Engineer: A helical asparagine on our target, a phage protein from Bacillota, meets both CDR1 and CDR3 of the starting nanobody.

The target is: MLKQKTVKINGKEFTIQRIPFKSYMDMIDRHSNKYGILMKSPYIEELFKHCVINPKIKMSDFDDDFETAGKLVNEIESFLQTKVNPSSSEKESKE

The starting binder is: QVQLVESGGGLVQPGRSLRLSCAASGYDSTFSYMAWYRQAPGKQRELVASIFLNGYTRYADSVKGRFTISRDNGKNTVYLQMNSLKPEDTAVYYCNVLWGVYWGQGTQVTVSS

Predicted complex (target, then binder):
Amino acid sequence: MLKQKTVKINGKEFTIQRIPFKSYMDMIDRHSNKYGILMKSPYIEELFKHCVINPKIKMSDFDDDFETAGKLVNEIESFLQTKVNPSSSEKESKE
Amino acid sequence: QVQLVESGGGLVQPGRSLRLSCAASGYDSTFSYMAWYRQAPGKQRELVASIFLNGYTRYADSVKGRFTISRDNGKNTVYLQMNSLKPEDTAVYYCNVLWGVYWGQGTQVTVSS
Repeated sequence: MLKQKTVKINGKEFTIQRIPFKSYMDMIDRHSNKYGILMKSPYIEELFKHCVINPKIKMSDFDDDFETAGKLVNEIESFLQTKVNPSSSEKESKE
Repeated sequence: QVQLVESGGGLVQPGRSLRLSCAASGYDSTFSYMAWYRQAPGKQRELVASIFLNGYTRYADSVKGRFTISRDNGKNTVYLQMNSLKPEDTAVYYCNVLWGVYWGQGTQVTVSS
């Protein structure tokens, strides 16, 4: 069972879910060009599809709010890359 | 209002070393992904090195064995140690966080004999 947590970004709540780290690394490799530049749109779309459980979001929801999208990606990536203790809170994700 | 400030660039002779730093401010969390890119005149910007919170790193083939990326999470700072510099390393080096949402202004590195 993959772990989930809820985060609050700019007044909005998102429920996010872990995926295997290798799956995440493969996602990055799949969307990188030959110069090592990540093709952000397809990467973020795939990341949101697999890791954002609630609410249902589309890339276009962030057309006027790139900062929220970037912070959401950061929260997902941090969740995937760090050890998760039995209880979670927004405070712990900042500390 | 994330701000990125690069430092450590300069003019050096081939074979010398430089250490780049990029300090991030205005963000109240640790960045999951931090990276150095570079752009030479007339070239596309390219990844030099990247580093994740768990310590996983990636390097462009052209810099492997010569450059080392590292980070200080307490300071939200990423470093690039550049050893055995070559003229082809000449470029503006850019710090990047949040997968391209924030970029620094860049620091010039010039390697010439």

How do they fit together?

Analyst: Every structure and binding verdict here is computed, with no experiment behind it. Numbering is sequential along each chain, not an antibody scheme. That asparagine, target Asn74, hydrogen-bonds with binder Tyr27, Thr30 and Ser32 in CDR1 and lies against Leu98 in CDR3. CDR2 reaches target Tyr24, Met25, Ile28 and Gln81.

Engineer: Is the S32Y, N54W mutant worth pursuing?

Analyst: No, it is predicted to bind worse. Binder Ser32 hydrogen-bonds to target Asn74 and Glu77, while Asn54 in CDR2 rests on target Gln81. The mutant has no reliable pose. Tyrosine may crowd the serine's polar niche, but the two effects can't be separated.

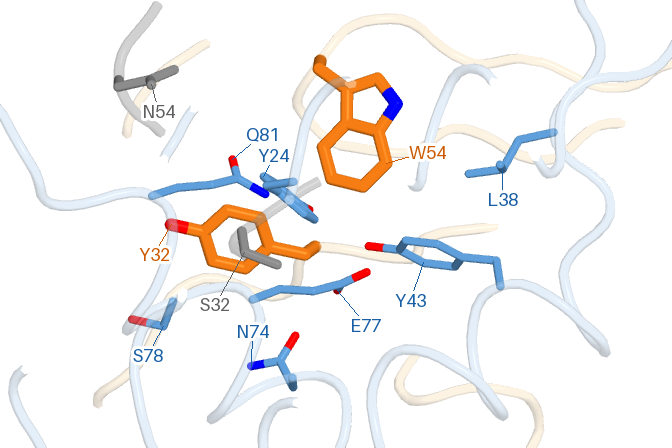
S32Y and N54W near target Asn74, Glu77 and Gln81, with old side chains gray, new ones orange and target residues blue. Here and below, any dashes link polar atoms that lie close in one sampled model; only those that persist from model to model count as bonds in the text.

Engineer: Good or bad for binding: N54F?

Analyst: Good, with a large predicted gain. Phenylalanine keeps the contact with target Gln81 and adds Tyr24 and Met25, probably covering a hydrophobic patch that asparagine leaves bare. Binder Ser32 trades a hydrogen bond to target Asn74 for one to Gln81. Binder Tyr56 and Trp99 pick up target Ile28 and Lys40 respectively, while binder Leu47 leaves target Gly36. This becomes the baseline.

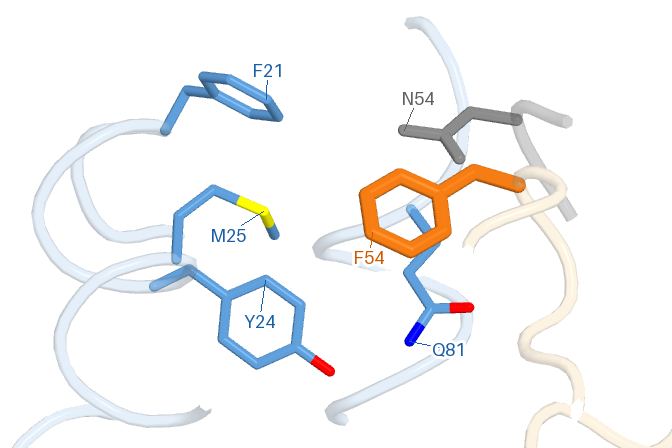
N54F beside target Tyr24, Met25 and Gln81.

Engineer: Give me a call on F54V with L98G: keep, cut, or indifferent?

Analyst: Cut; predicted binding worsens sharply, with no dependable placement. Binder Phe54 covers that patch, and Leu98 sits against target Gly70 and Asn74. Both substitutions remove hydrophobic bulk, so either could be responsible.

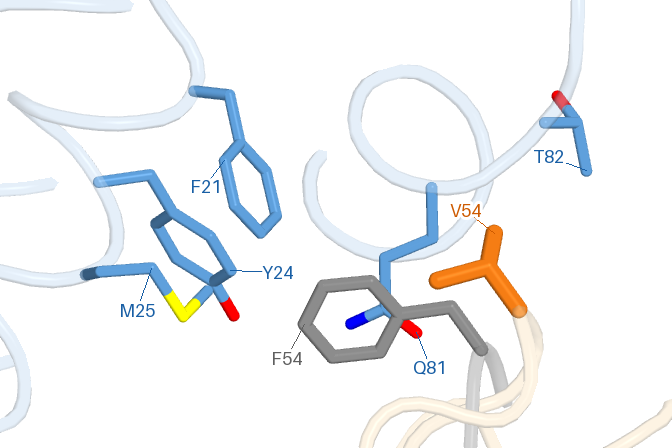
F54V beside target Tyr24, Met25 and Gln81.

Engineer: Is L98H bad news for binding?

Analyst: Yes, modelled binding suffers badly, and the pose is uncertain. Target Gly70 has no side chain, so binder Leu98 can lie close to the helix. A flat, polar histidine probably fits that surface poorly.

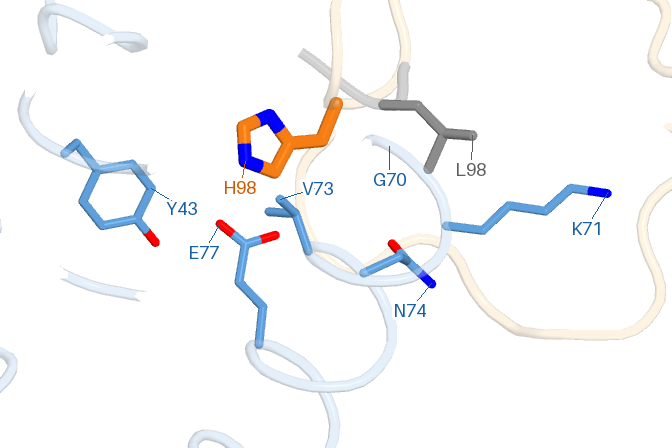
L98H overlaid on the baseline pose, near target Gly70 and Asn74.

Engineer: Is S29T with W99F likely to hurt the interaction?

Analyst: Yes, the predicted loss is large, leaving no trustworthy pose. Binder Ser29 in CDR1 only grazes target Asn74 and Glu75. Trp99 in CDR3 nestles among target Leu38, Lys40, Tyr43, Ile44 and Val73 and hydrogen-bonds to Glu77. Phenylalanine is smaller and lacks the ring NH for that bond, making W99F the likelier cause.

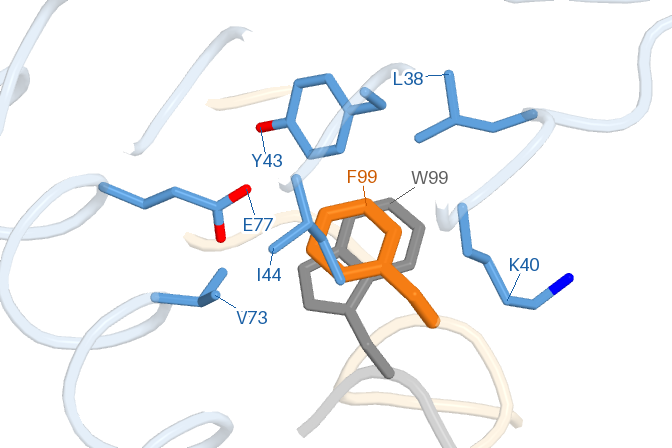
W99F among target Leu38, Tyr43, Val73 and Glu77.

Engineer: Is F52L with Y56F worth pursuing?

Analyst: No, it is expected to bind far worse. In CDR2, Phe52 lies against target Leu38, Tyr43 and Gln81, and binder Tyr56 against target Ile28. The mutant can't be placed reliably, and the missing ring at 52, the missing hydroxyl at 56, or both could matter.

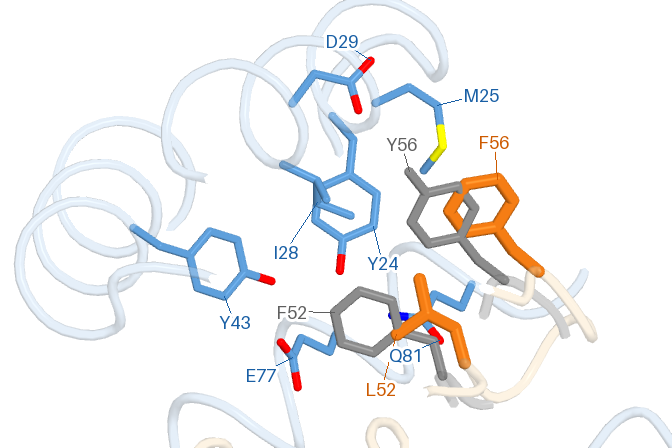
F52L and Y56F near target Ile28, Tyr43 and Gln81.

Engineer: Good or bad: F31L with V101I?

Analyst: Neither; predicted binding is about the same. CDR1 position 31 skims target Asn74 with either side chain. In CDR3, Val101 brushes target Phe66 and Gly70, and the larger isoleucine settles against Phe66 without evident benefit. Neither substitution is carried forward.

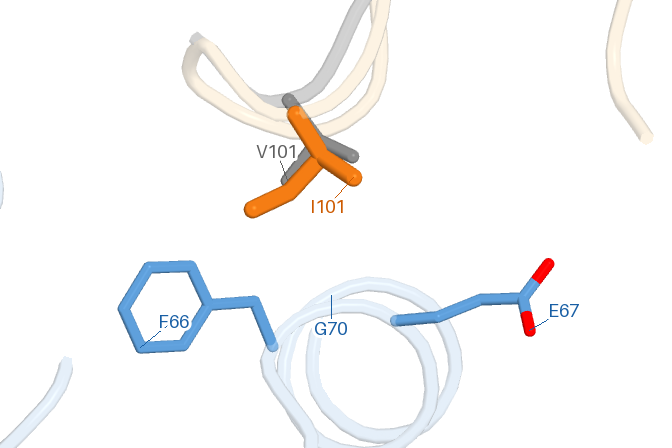
V101I near target Phe66, Glu67 and Gly70.

Engineer: Keep, cut, or indifferent on F54I?

Analyst: Cut; computed binding falls steeply. Isoleucine still meets target Gln81 but loses Tyr24 and Met25. Hydrophobicity alone seems insufficient here, as a short, branched side chain lacks the ring's reach.

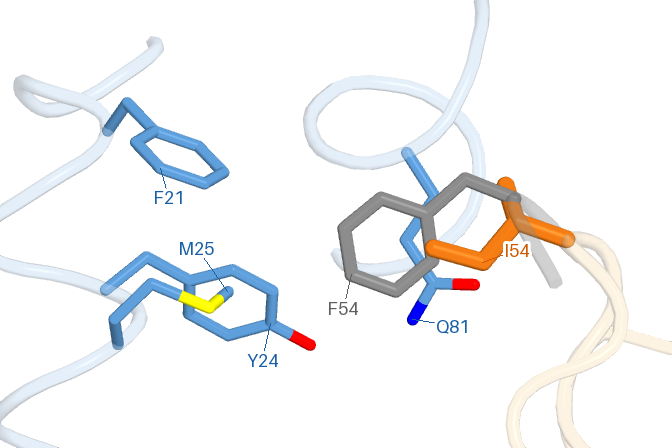
F54I beside target Tyr24, Met25 and Gln81.

Engineer: Is Y33T with F52L bad news?

Analyst: Yes, predicted binding suffers heavily, and no clear pose emerges. Binder Tyr33 in CDR1 hardly reaches target Asn74 and Glu77. Both mutants carrying F52L fare poorly, suggesting that its ring matters against target Leu38 and Tyr43, though neither isolates it.

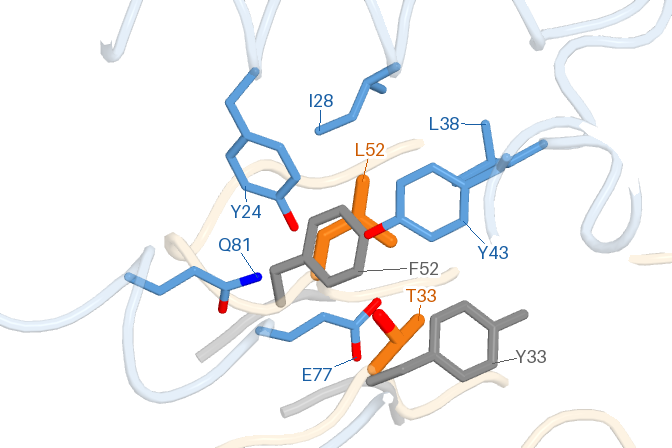
F52L and Y33T overlaid on the baseline pose, near target Leu38, Tyr43 and Glu77.

Engineer: Would Y56K with Y102K hurt the interaction?

Analyst: Yes, severely in the prediction, with the pose unresolved. Binder Tyr56 leans on target Ile28, and Tyr102 in CDR3 hydrogen-bonds to target Glu67. Lysine could in principle pair with glutamate, but flexible, charged chains may replace these rings poorly.

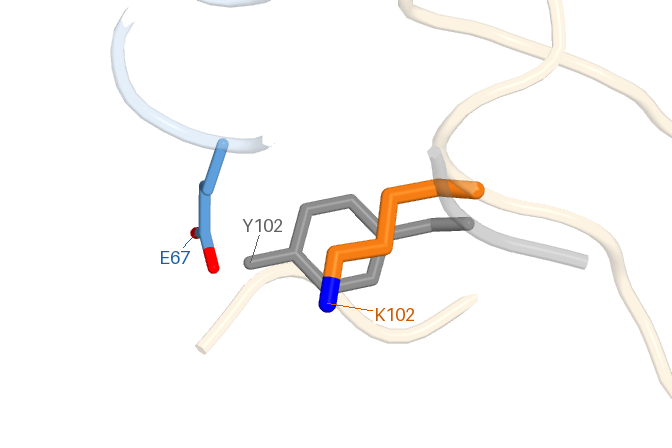
Y102K beside target Glu67.

Engineer: Is F54W with R58P worth pursuing?

Analyst: Yes, it is predicted to bind better. Binder Trp54 keeps target Met25 and Gln81 and exchanges Tyr24 for Ile28. Further along CDR2, Arg58's hydrogen bond to target Ser32 gives way to proline resting on target Ile37. Binder Tyr56 gains a hydrogen bond to target Gly36's backbone, and binder Asp61 meets target Tyr35. Closer engagement of that target loop may explain the gain. Both substitutions enter the baseline.

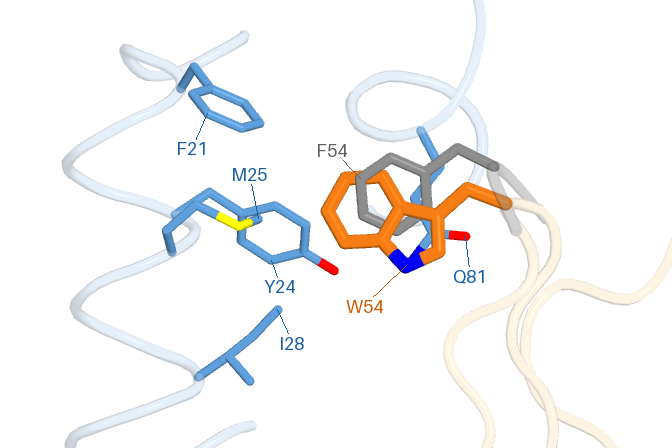
F54W near target Tyr24, Met25, Ile28 and Gln81.

Engineer: Good or bad: L98G alone?

Analyst: Bad, with a large predicted loss and no credible pose. Glycine removes the side chain lying on target Gly70 and Asn74 and may loosen CDR3. Together with L98H, this suggests that leucine's nonpolar bulk matters.

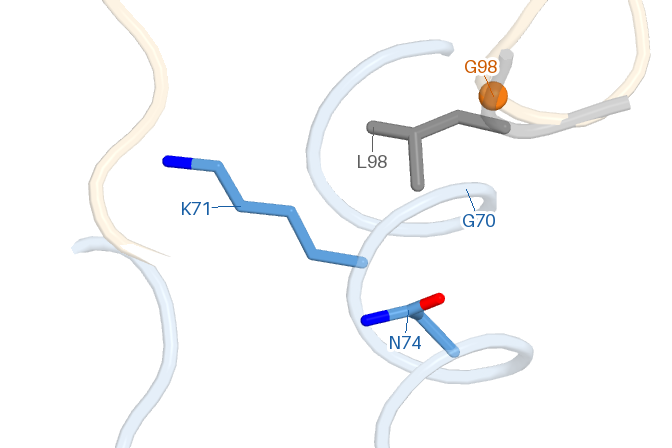
L98G near target Gly70, Lys71 and Asn74.

Engineer: Your call on S29T with Y102F?

Analyst: Cut; modelled binding is far worse. Binder Thr29, like serine, only skims the target near Glu75. Binder Phe102 still touches target Glu67 but cannot hydrogen-bond to it, and binder Pro58 loses target Ile37. The missing hydroxyl is a plausible cause, though S29T isn't cleared.

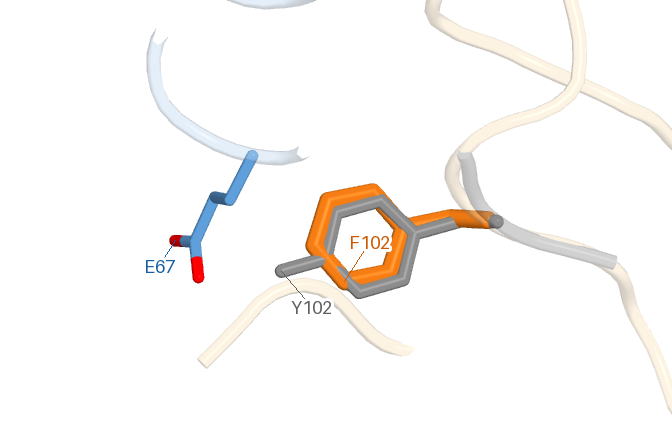
Y102F beside target Glu67.

Engineer: Is F31T with Y102K bad news?

Analyst: Yes, expected binding drops sharply, and the placement is unreliable. Binder Phe31 scarcely meets target Asn74, whereas binder Tyr102 both rests on and hydrogen-bonds to target Glu67. That points toward Y102K, although Phe31 could also support its own loop.

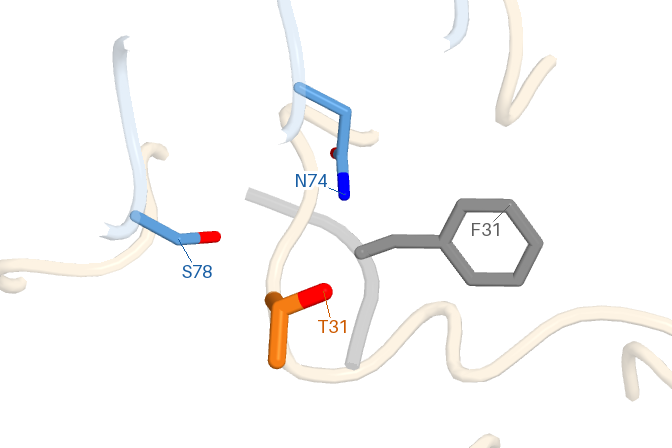
F31T overlaid on the baseline pose, near target Asn74 and Ser78.

Engineer: Is S29K with W54F likely to hurt?

Analyst: No, it is predicted to help. Where serine barely reaches target Glu75, the long, positive Lys29 forms a salt bridge. Binder position 54 touches target Met25, Ile28 and Gln81 with either ring, so the charge pair is the likelier explanation, though it isn't isolated. Both join the baseline.

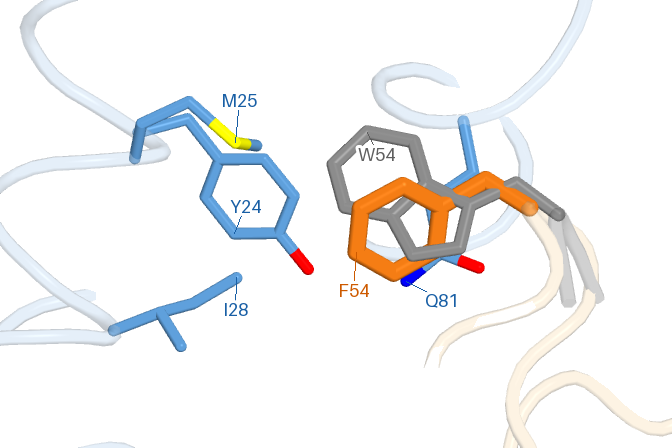
W54F near target Met25, Ile28 and Gln81.

Engineer: Is K29F with Y102W worth pursuing?

Analyst: No, predicted binding is much worse, without a convincing pose. Phenylalanine cannot keep the salt bridge to target Glu75, and tryptophan replaces the hydroxyl facing target Glu67 with a bulkier ring system. Either could account for the loss.

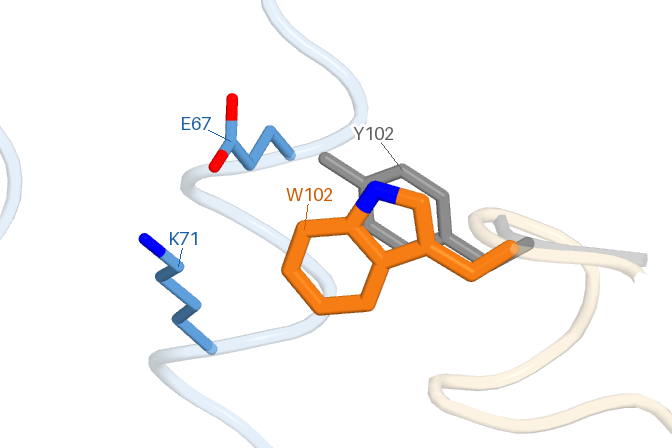
Y102W near target Glu67 and Lys71.

Engineer: Good or bad: Y56L with P58F?

Analyst: Good; computed binding improves. Binder Leu56 keeps target Ile28 but gives up the hydrogen bond to Gly36. Binder Phe58 spans target Ile28, Ile37 and Leu38, where proline meets only Ile37. Binder Phe52 gains target Tyr43, binder Leu53 shifts its packing from target Gln81 to Thr82, and binder Phe54 from target Ile28 to Tyr24. Binder Tyr27 loses its hydrogen bond to target Asn74. Broader hydrophobic packing apparently outweighs the lost bonds, and the pair joins the baseline.

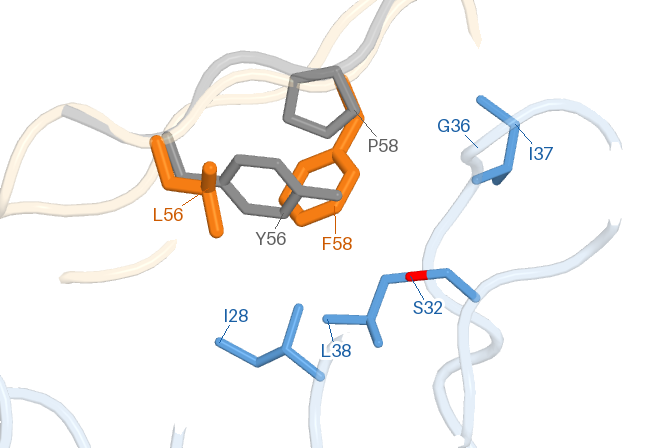
P58F and Y56L near target Ile28, Gly36, Ile37 and Leu38.

Engineer: Keep, cut, or indifferent on F54G?

Analyst: Cut; predicted binding worsens greatly. The backbone hydrogen bond to target Gln81 survives, but the ring's contacts with Tyr24, Met25 and Gln81 vanish. A new contact between binder Phe52 and target Glu77 evidently can't compensate.

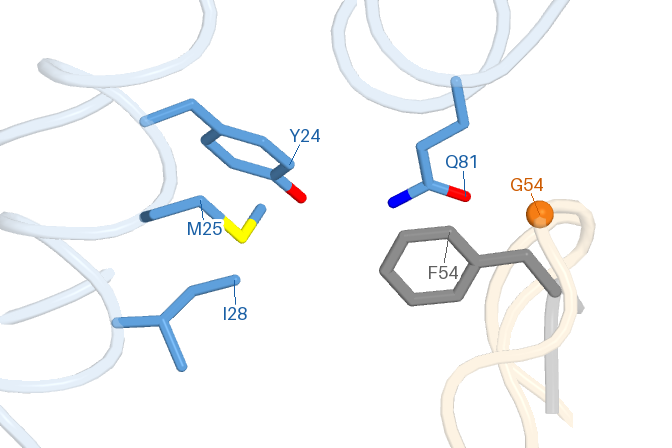
F54G near target Tyr24, Met25 and Gln81.

Engineer: Which design comes out best overall?

Analyst: The one carrying S29K, N54F, Y56L and R58F relative to the start. It is predicted to bind far better, with a confidently modelled interface.

Its sequence is: QVQLVESGGGLVQPGRSLRLSCAASGYDKTFSYMAWYRQAPGKQRELVASIFLFGLTFYADSVKGRFTISRDNGKNTVYLQMNSLKPEDTAVYYCNVLWGVYWGQGTQVTVSS

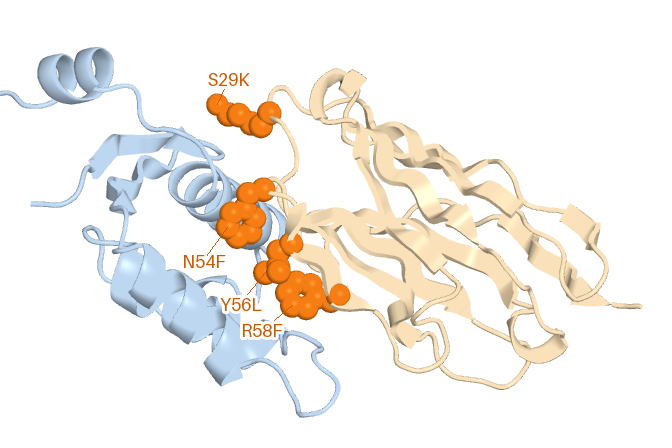
The final complex, with the target pale blue, the binder pale orange and side chains that differ from the start as orange spheres.

Engineer: What does this target want from a binder?

Analyst: The predictions favor a hydrophobic CDR2: an aromatic ring at 54 by target Met25 and Gln81, Phe52 against target Leu38 and Tyr43, and Leu56 paired with Phe58 over target Ile28 and the Ile37 loop. In CDR3, they favor Leu98 against target Gly70, and Trp99 in its largely nonpolar pocket, bonded to target Glu77.

Around those, they favor polar partners for the target's glutamates: binder Lys29 for Glu75, a small Ser32 for Glu77 and Tyr102 for Glu67. The clearest things to avoid are a small or branched aliphatic residue at 54 and glycine or histidine at 98. Replacing binder Ser32, Phe52, Trp99 or Tyr102 also looks risky, though that evidence comes only from paired substitutions.